Substitutions in a minibinder against SecB

The target was the protein-export protein SecB from a Porticoccaceae bacterium, a chaperone that keeps newly made proteins unfolded on their way to export. Its binding site comprised an exposed strand, a proline-rich loop and the face of a neighboring helix.

Target sequence: MADTEGNDQNPAVDQTPEEPSFSPQRLYLKDLSFETPKGTALFLRQWEPKIQQDLSTTSSKLGNDLFEVALRITITVKQEEDVLYLIEAEQGGIFKITGLSDQQLSQVLNTTCPNILFPYAREIIDSTVTKASFPPIMLPPVNFDSLFIAAVNKAKSDESAMAVQEENPVAH

Starting 72-residue minibinder: GWQDVRLADGARIRILVERRSVTVRAPDEIVRAEFEDDVAILAFRARGTLYALQVTRRRGRDELYFDFRNLN

Structure prediction before any mutation:
């Protein structure tokens, strides 16, 4: 049992077949900004805000089956054209992903990965706005799967509409 | 009524939230979806970019959440 290879002279490339695999490697906050132009005066107003939440994902292949996915959440809270506050958080993660087709990979990067990142970004946003004496937003769940499906369905519908136009009879 | 919204790429849309539905007027199209359990999901194009939107209504808070996502 003491027979360990003490000299790691790697053989040439190991061509082990790839199997489907998904493993988060590291999660981290990439950026955070918070602005409140109105401050104290808003506490004298009736609280009827409109909340706009913009979600954006980016992904980058890092090599060795590693991908960085970053979820950026920008929250703009307005009332009657006044911006009450603006907060932006960018939550990143490194994921090891092997053995997927391009379509499966796209789905994982756009659904599974942001689903994992979202609660971390939500926590940072809620804790930050609470420190500024605003009510916690308590962001509702985001259905990344349904958003992805809606986008895919829209893209397919657009392609079908273009195909139907090519079938119009030609007038003389 | 109608609310003006600026998307991340600078495109402008208008959103109307009604009792049972949400309507988006984008530069290229108008789309509508109905709420199911206080959530409405729809997709649209603005200046060629495909967006998906989730609108969430929170009862008891008198608040609306607009979750925009472009897919690249």
């Amino acid at each position: 049992m003491a027979d360990t290879e003490g000299n790691d002279q790697n053989p040439a490339v190991d061509q082990t077949p790839e199997e489907p695999s998904f493993s988060p490697q590291r999660l981290y906050l990439k950026d955070l900004s918070f602005e409140t132009p109105k401050g104290t005066a808003l506490f004298l107003r009736q609280w009827e805000p409109k909340i706009q939440q913009d979600l954006s994902t980016t992904s980058s292949k890092l090599g060795n089956d590693l991908f960085e996915v970053a979820l950026r959440i920008t929250i703009t809270v307005k009332q009657e054209e006044d911006v009450l506050y603006l907060i932006e958080a960018e939550q990143g993660g490194i994921f090891k992903i092997t053995g997927l087709s391009d379509q499966q990979l796209s789905q994982v990067l756009n659904t599974t990965c942001p689903n994992i990142l979202f609660p971390y970004a939500r926590e940072i946003i809620d804790s930050t706005v609470t420190k500024a004496s605003f009510p916690p937003i308590m962001l509702p769940p985001v259905n990344f799967d349904s958003l992805f499906i809606a986008a895919v369905n829209k893209a397919k519908s657009d392609e079908s509409a273009m195909a139907v136009q090519e079938e119009n009879p030609v007038a003389h | 009524g109608w609310q003006d919204v600026r998307l991340a790429d600078g495109a402008r849309i208008r959103i109307l939230v009604e009792r049972r539905s949400v309507t988006v007027r984008a530069p290229d199209e108008i789309v509508r979806a109905e709420f199911e359990d206080d959530v409405a999901i729809l997709a649209f194009r603005a200046r060629g970019t495909l967006y998906a939107l989730q609108v969430t209504r929170r009862r008891g808070r008198d608040e609306l959440y607009f979750d925009f996502r472009n897919l690249n």

All structures and effects here were computed, with each verdict resting on a predicted complex rather than an experiment.

In the starting model, the binder's last strand paired with the target strand around Q53 and L55, while its sheet covered the target's loop (I137 to N143) and helix (F144 to D158). Each mutant was built on and compared with the reference, the best design up to that point. Substitutions always refer to the binder.

Under D9N+E29D+R58Y, predicted affinity for the target went down. Binder position 9 had no stable contact either way, and D29 kept the salt bridge to target K154. In the binder loop, Y58 lay against target M138 and P140 but lacked the arginine's hydrogen bond to the I137 backbone, and binder Y65 also came off I137. A looser hold on this loop may have contributed, though no substitution was tested alone.

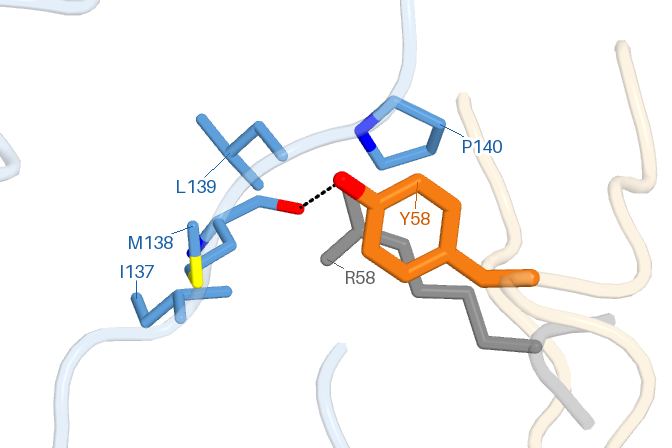
R58Y beside target I137, M138, L139 and P140, with the old side chain gray, the new one orange and the target's residues blue. Throughout, dashed lines are the polar contacts of just the one model drawn; only those that persist from model to model count as bonds in the text.

Relative to the reference, L64Q+F68I seemed to disfavor complex formation in the model. Position 64 only grazed target I51 before and after. Binder F68, on the pairing strand, had rested on target Q52 and D54; isoleucine lost that packing and the backbone bond to Q53. Binder R6 and Y65 lost hydrogen bonds too, suggesting that the strand pairing had frayed without the broad aromatic ring.

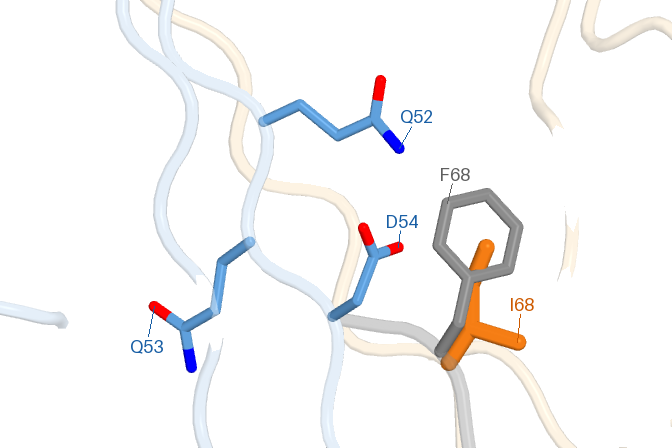
F68I beside target Q52, Q53 and D54.

With D67S+R69L+L71F, the binder was predicted to bind more avidly. All three lay on the pairing strand. S67 kept the hydrogen bond to target Q53 with less packing, and F71 took over the leucine's place on target F148 and A151. R69 had hydrogen-bonded to target T57 and N110, whereas L69 settled among L55, S56, F144 and L147. That largely hydrophobic patch between strand and helix plausibly suited leucine better than a charged group, but the credit belonged to the set. This mutant became the reference.

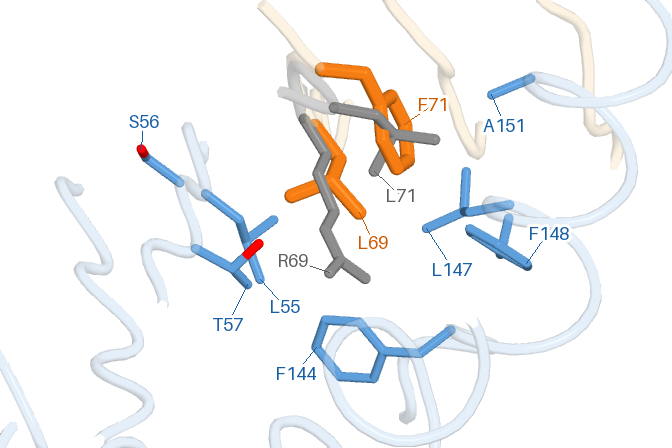
R69L and L71F among target L55, S56, T57, F144, L147, F148 and A151.

Under R6Y+I41M, computed affinity fell. Position 6, on the binder's first strand, still bonded to target Q52 through the backbone. M41, on the sheet, retained the isoleucine's packing on target S146 and L147 and also reached N143. The contacts did not explain the decline.

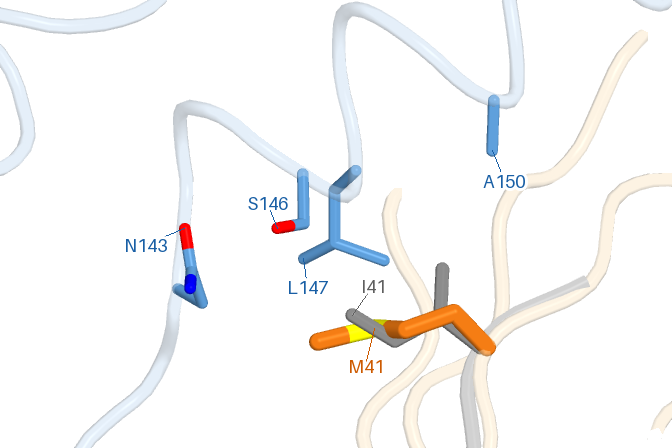
I41M beside target N143, S146, L147 and A150.

R6E+E29S seemed to leave predicted complex formation unaffected. The backbone bond from position 6 to target Q52 survived the charge reversal, while S29 gave up the salt bridge to target K154. That bridge appeared dispensable, unless the two changes offset each other. The reference was kept.

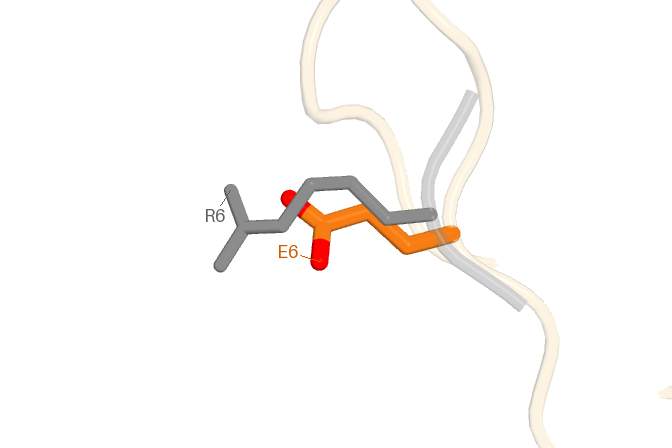
R6E, with no target residue near enough to be drawn.

With Q54Y+F66Y+F71H, the binder was expected to bind far less avidly. Binder Q54, in the middle of the sheet, had hydrogen-bonded to the backbone of target P141 and N143. Tyrosine replaced these bonds with packing on V142, N143 and L147, perhaps leaving polar backbone groups covered but unsatisfied. Y66 preserved the strand pairing, and H71 stayed on target F148 and A151, although its more polar ring may have suited them less.

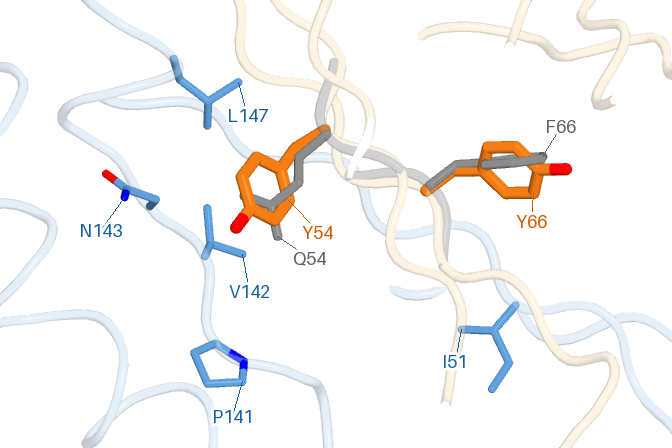
Q54Y and F66Y with target I51, P141, V142, N143 and L147.

Under Q3H+L42M, predicted affinity held steady. Binder Q3 had only brushed target K50, a contact that histidine dropped, and position 42 remained at the fringe of target A150. Neither had much to lose, and neither substitution was retained.

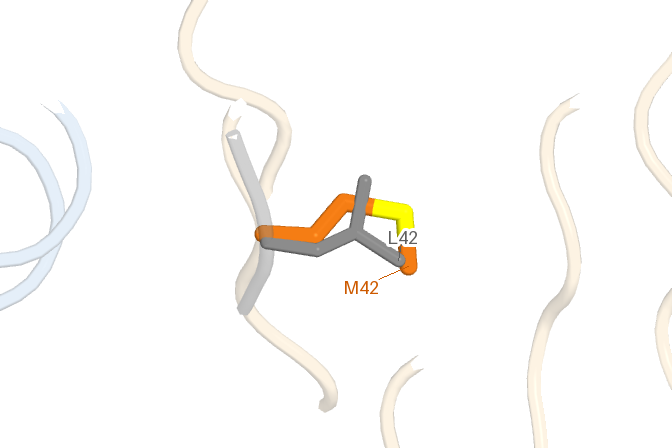
L42M, with no target residue within drawing range.

Compared with the reference, F44K+Y65R seemed to strongly disfavor the modelled complex. Binder Y65 had spanned target I51 and P140, but arginine kept only P140, and binder R58 lost its bond to the M138 backbone. A few new contacts along the target strand did not compensate. Binder F44 had hardly met the target, yet its neighbors A43 and R45 both faced it. Since side chains alternate along a strand, F44 probably pointed into the binder's core, where a lysine would be costly.

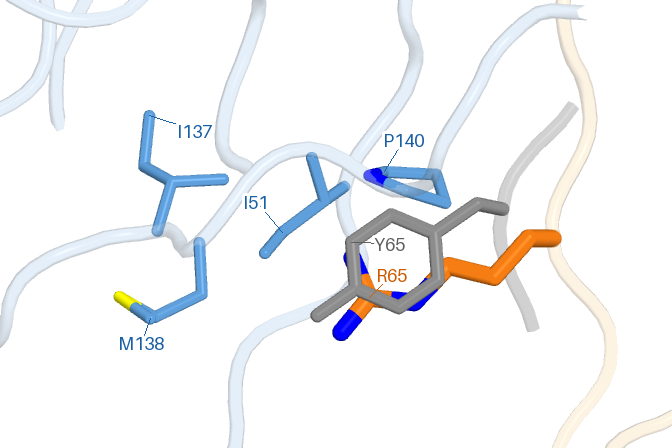
Y65R beside target I51, I137, M138 and P140.

With F44D+R58A, the binder was predicted to bind much less avidly. The model could not place it on the target with confidence, so the new contacts could not be read. Alanine lacked the arginine side chain that had reached the target's M138 backbone. This was also the second large loss involving a charge at position 44, consistent with damage to the binder's own fold.

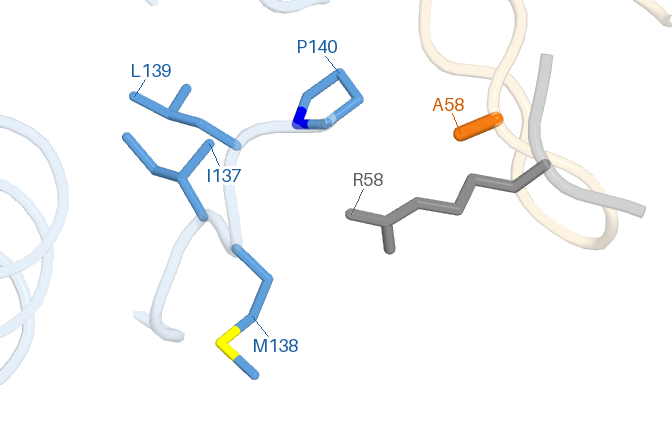
R58A with target I137, M138, L139 and P140.

Under A52S+L53F+N70H, computed affinity stayed about the same. Binder S52 still lay on target L147 and added a hydrogen bond to its backbone, while position 53 remained marginal. H70 paired with the backbone of target L55 and leaned on S56, both of which asparagine had only skimmed. The extra contacts brought no net benefit, and the reference stood.

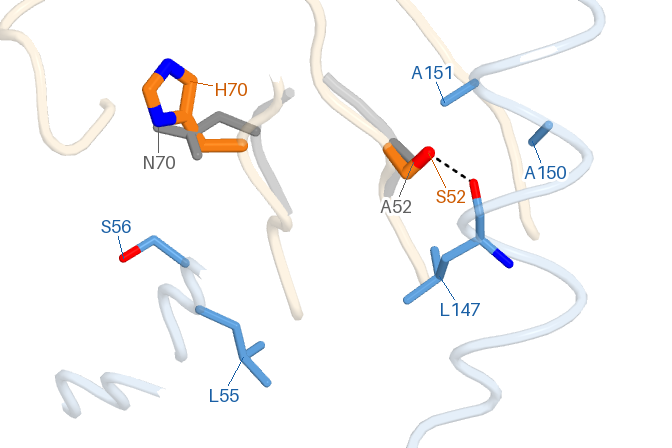
A52S and N70H with target L55, S56, L147, A150 and A151.

Relative to the reference, Q54Y+L69V appeared to weigh heavily against the predicted complex. Tyrosine again forfeited the bonds to the target backbone at P141 and N143. The shorter V69 kept target L55 and L147 but no longer reached S56 or F144, presumably underfilling the patch. New backbone bonds from binder N70 to target L55 and T57 did not rescue it.

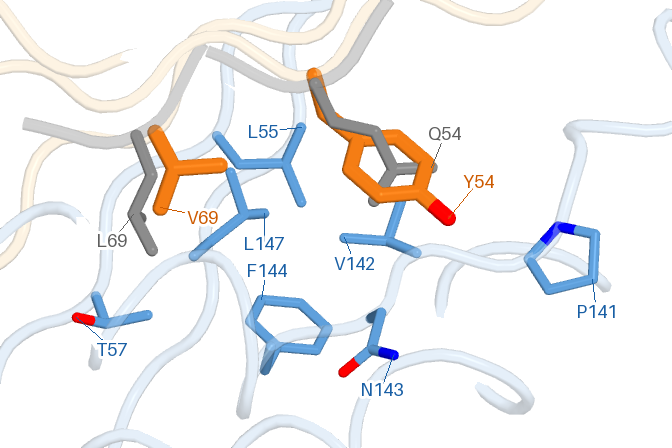
L69V and Q54Y among target L55, T57, P141, V142, N143, F144 and L147.

With Q54W+S67Y+L69A, the binder was expected to hold the target far less avidly. Binder W54 lay on target N143 and L147 without the glutamine's hydrogen bonds, and A69 all but vacated the hydrophobic patch. Y67 exchanged the serine's bond to target Q53 for one to the P140 backbone and packed broadly between strand and loop. Added aromatic bulk apparently could not make up for the losses at 54 and 69.

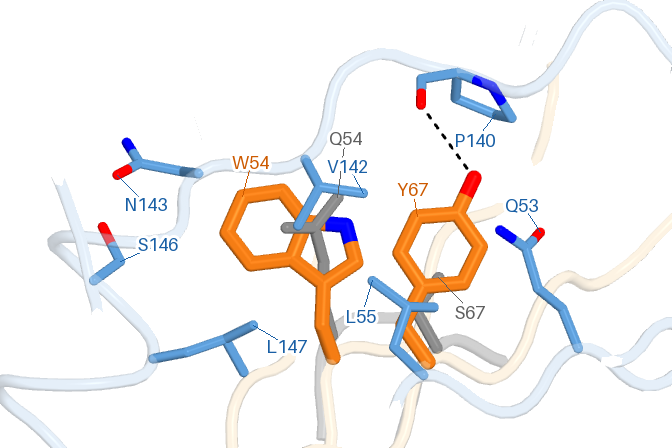
S67Y and Q54W among target Q53, L55, P140, V142, N143, S146 and L147.

Under L50M+L53I+Q54R, predicted affinity dropped sharply. Binder M50 kept the leucine's contacts with target A151 and K154 and added A155, while position 53 stayed peripheral. R54, although a capable donor, reproduced none of the glutamine's hydrogen bonds, and binder T56 came off target P140. Every mutant that replaced Q54 had fared much worse, which suggested that the length and geometry of its amide mattered, though it was never changed alone.

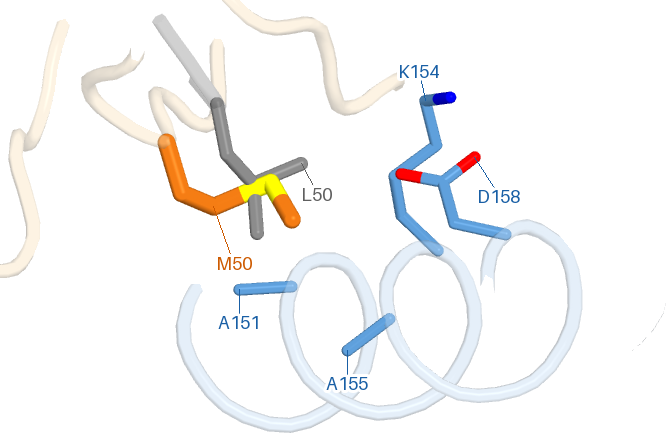
L50M beside target A151, K154, A155 and D158.

Against the reference, R6E+N70E seemed to favor complex formation in the model. E6 kept the backbone bond to target Q52, and E70 extended the strand pairing to target L55. Binder E29 came near the like-charged target D158, but the design improved regardless. The earlier neutral result with R6E+E29S pointed tentatively to N70E, yet H70 had made the same backbone bond without a gain. The added negative charge may have helped, but the contacts did not show how. Both substitutions were carried into the new reference.

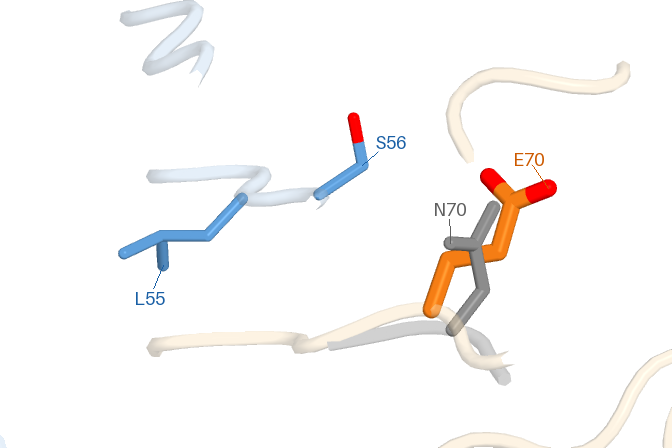
N70E beside target L55 and S56.

With R14E+E63Q, the binder was predicted to bind much as before. Neither position, one on the binder's second strand and one in a loop, had a lasting target contact with either side chain. These changes of charge were tolerated but not kept.

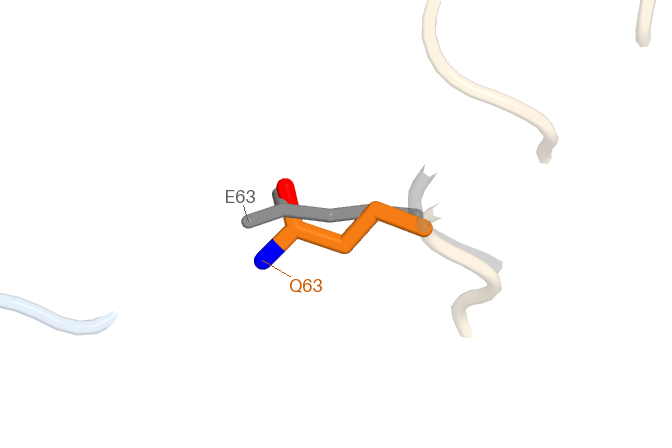
E63Q, with no target residue close enough to appear.

Under A52F+F68E+F71V, modelled affinity went down steeply. The binder shifted on the target, and its F66 paired with target L55 in place of Q53. Binder F52 spread from target L147 onto A150 and A151, E68 lost target Q52 and Q53, and V71 only grazed F148. Binder I41 left the helix and Q54 lost its bond to target P141. A large ring where alanine had fitted may have pried the sheet away, although the two lost phenylalanines could equally have been responsible.

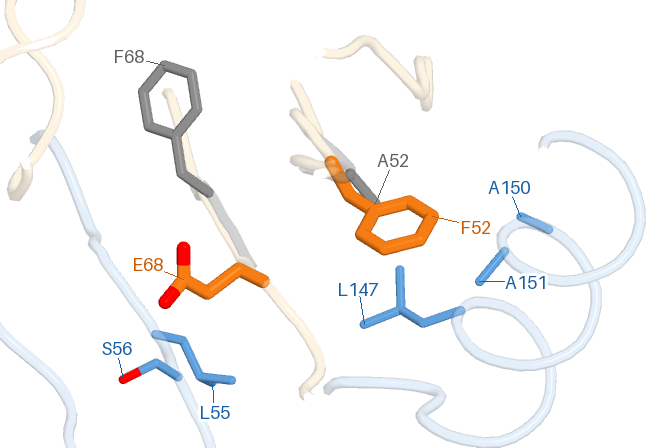
F68E and A52F with target L55, S56, L147, A150 and A151, the old binder laid onto the new pose.

Relative to the reference, A8L+F68Y+L69S seemed to disfavor the computed complex. Binder L8, in a loop, added target T74 to its contact with D54. Y68 hydrogen-bonded to target D54 but lost Q52 and the backbone bond to Q53. S69 scarcely reached target L55 and L147 and abandoned F144, so a smaller residue here again accompanied a decline, probably by leaving nonpolar surface uncovered.

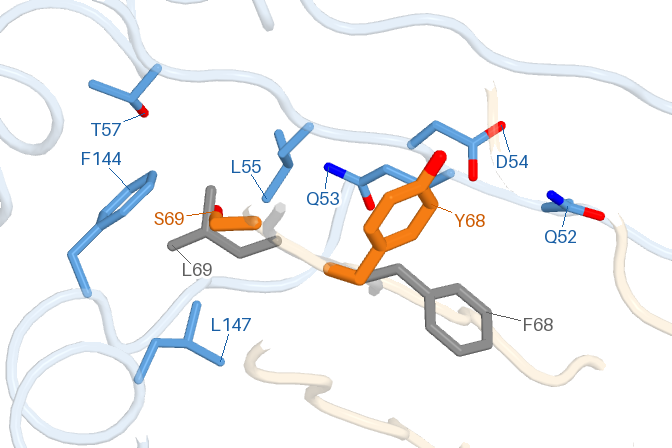
F68Y and L69S with target Q52, Q53, D54, L55, T57, F144 and L147.

With R58D+Y65I, the binder was expected to bind about as avidly as before. D58 lost the bond to the target's M138 backbone, while I65 packed on P140 as tyrosine had. Neither R58 nor an aromatic at 65 therefore seemed essential, which made position 44 the likelier cause of the collapses seen with F44K+Y65R and F44D+R58A. It also cast doubt on a lost R58 bond as the explanation for the first mutant. The reference was unchanged.

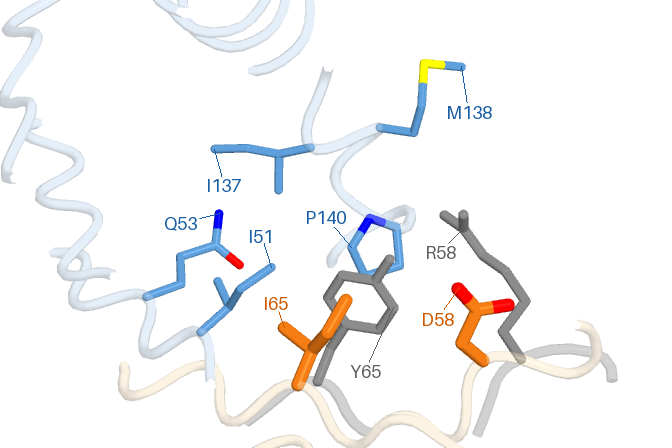
Y65I and R58D with target I51, Q53, I137, M138 and P140.

The best design overall carried R6E+D67S+R69L+N70E+L71F. It was predicted to bind better than the starting design, with a confidently modelled interface.

Final sequence: GWQDVELADGARIRILVERRSVTVRAPDEIVRAEFEDDVAILAFRARGTLYALQVTRRRGRDELYFSFLEFN

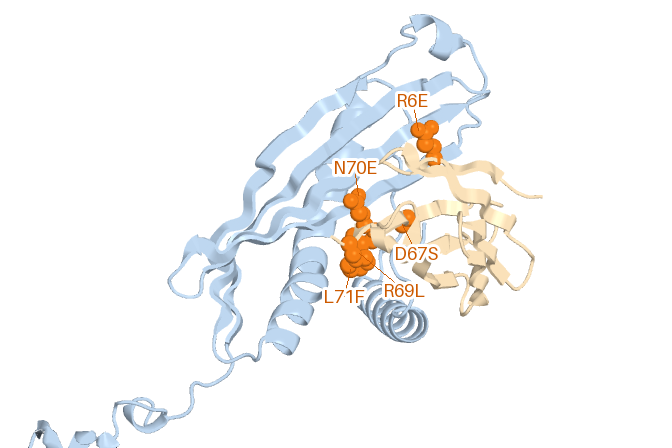
The final complex, with the target pale blue, the binder pale orange and the side chains that differ from the start as orange spheres.

For this target, the predictions favored a binder strand paired with target Q53 and L55 through positions 66, 68 and 70, with phenylalanine at 68 over target Q52 and serine at 67 bonded to Q53. They favored leucine at 69 to fill the patch formed by target L55, F144 and L147, phenylalanine at 71 against F148 and A151, and glutamine at 54 to bond with the backbone of P141 and N143. A small residue at 52, hydrophobic residues at 41, 50 and 65, and the glutamate pair at 6 and 70 also fitted. The salt bridge from binder E29 and the loop contact from R58 looked negotiable. Because substitutions always came in groups, these assignments remained inferences, but the models argued against replacing Q54 with an aromatic or arginine, shrinking L69, exchanging F68, crowding position 52 or putting a charge in place of F44.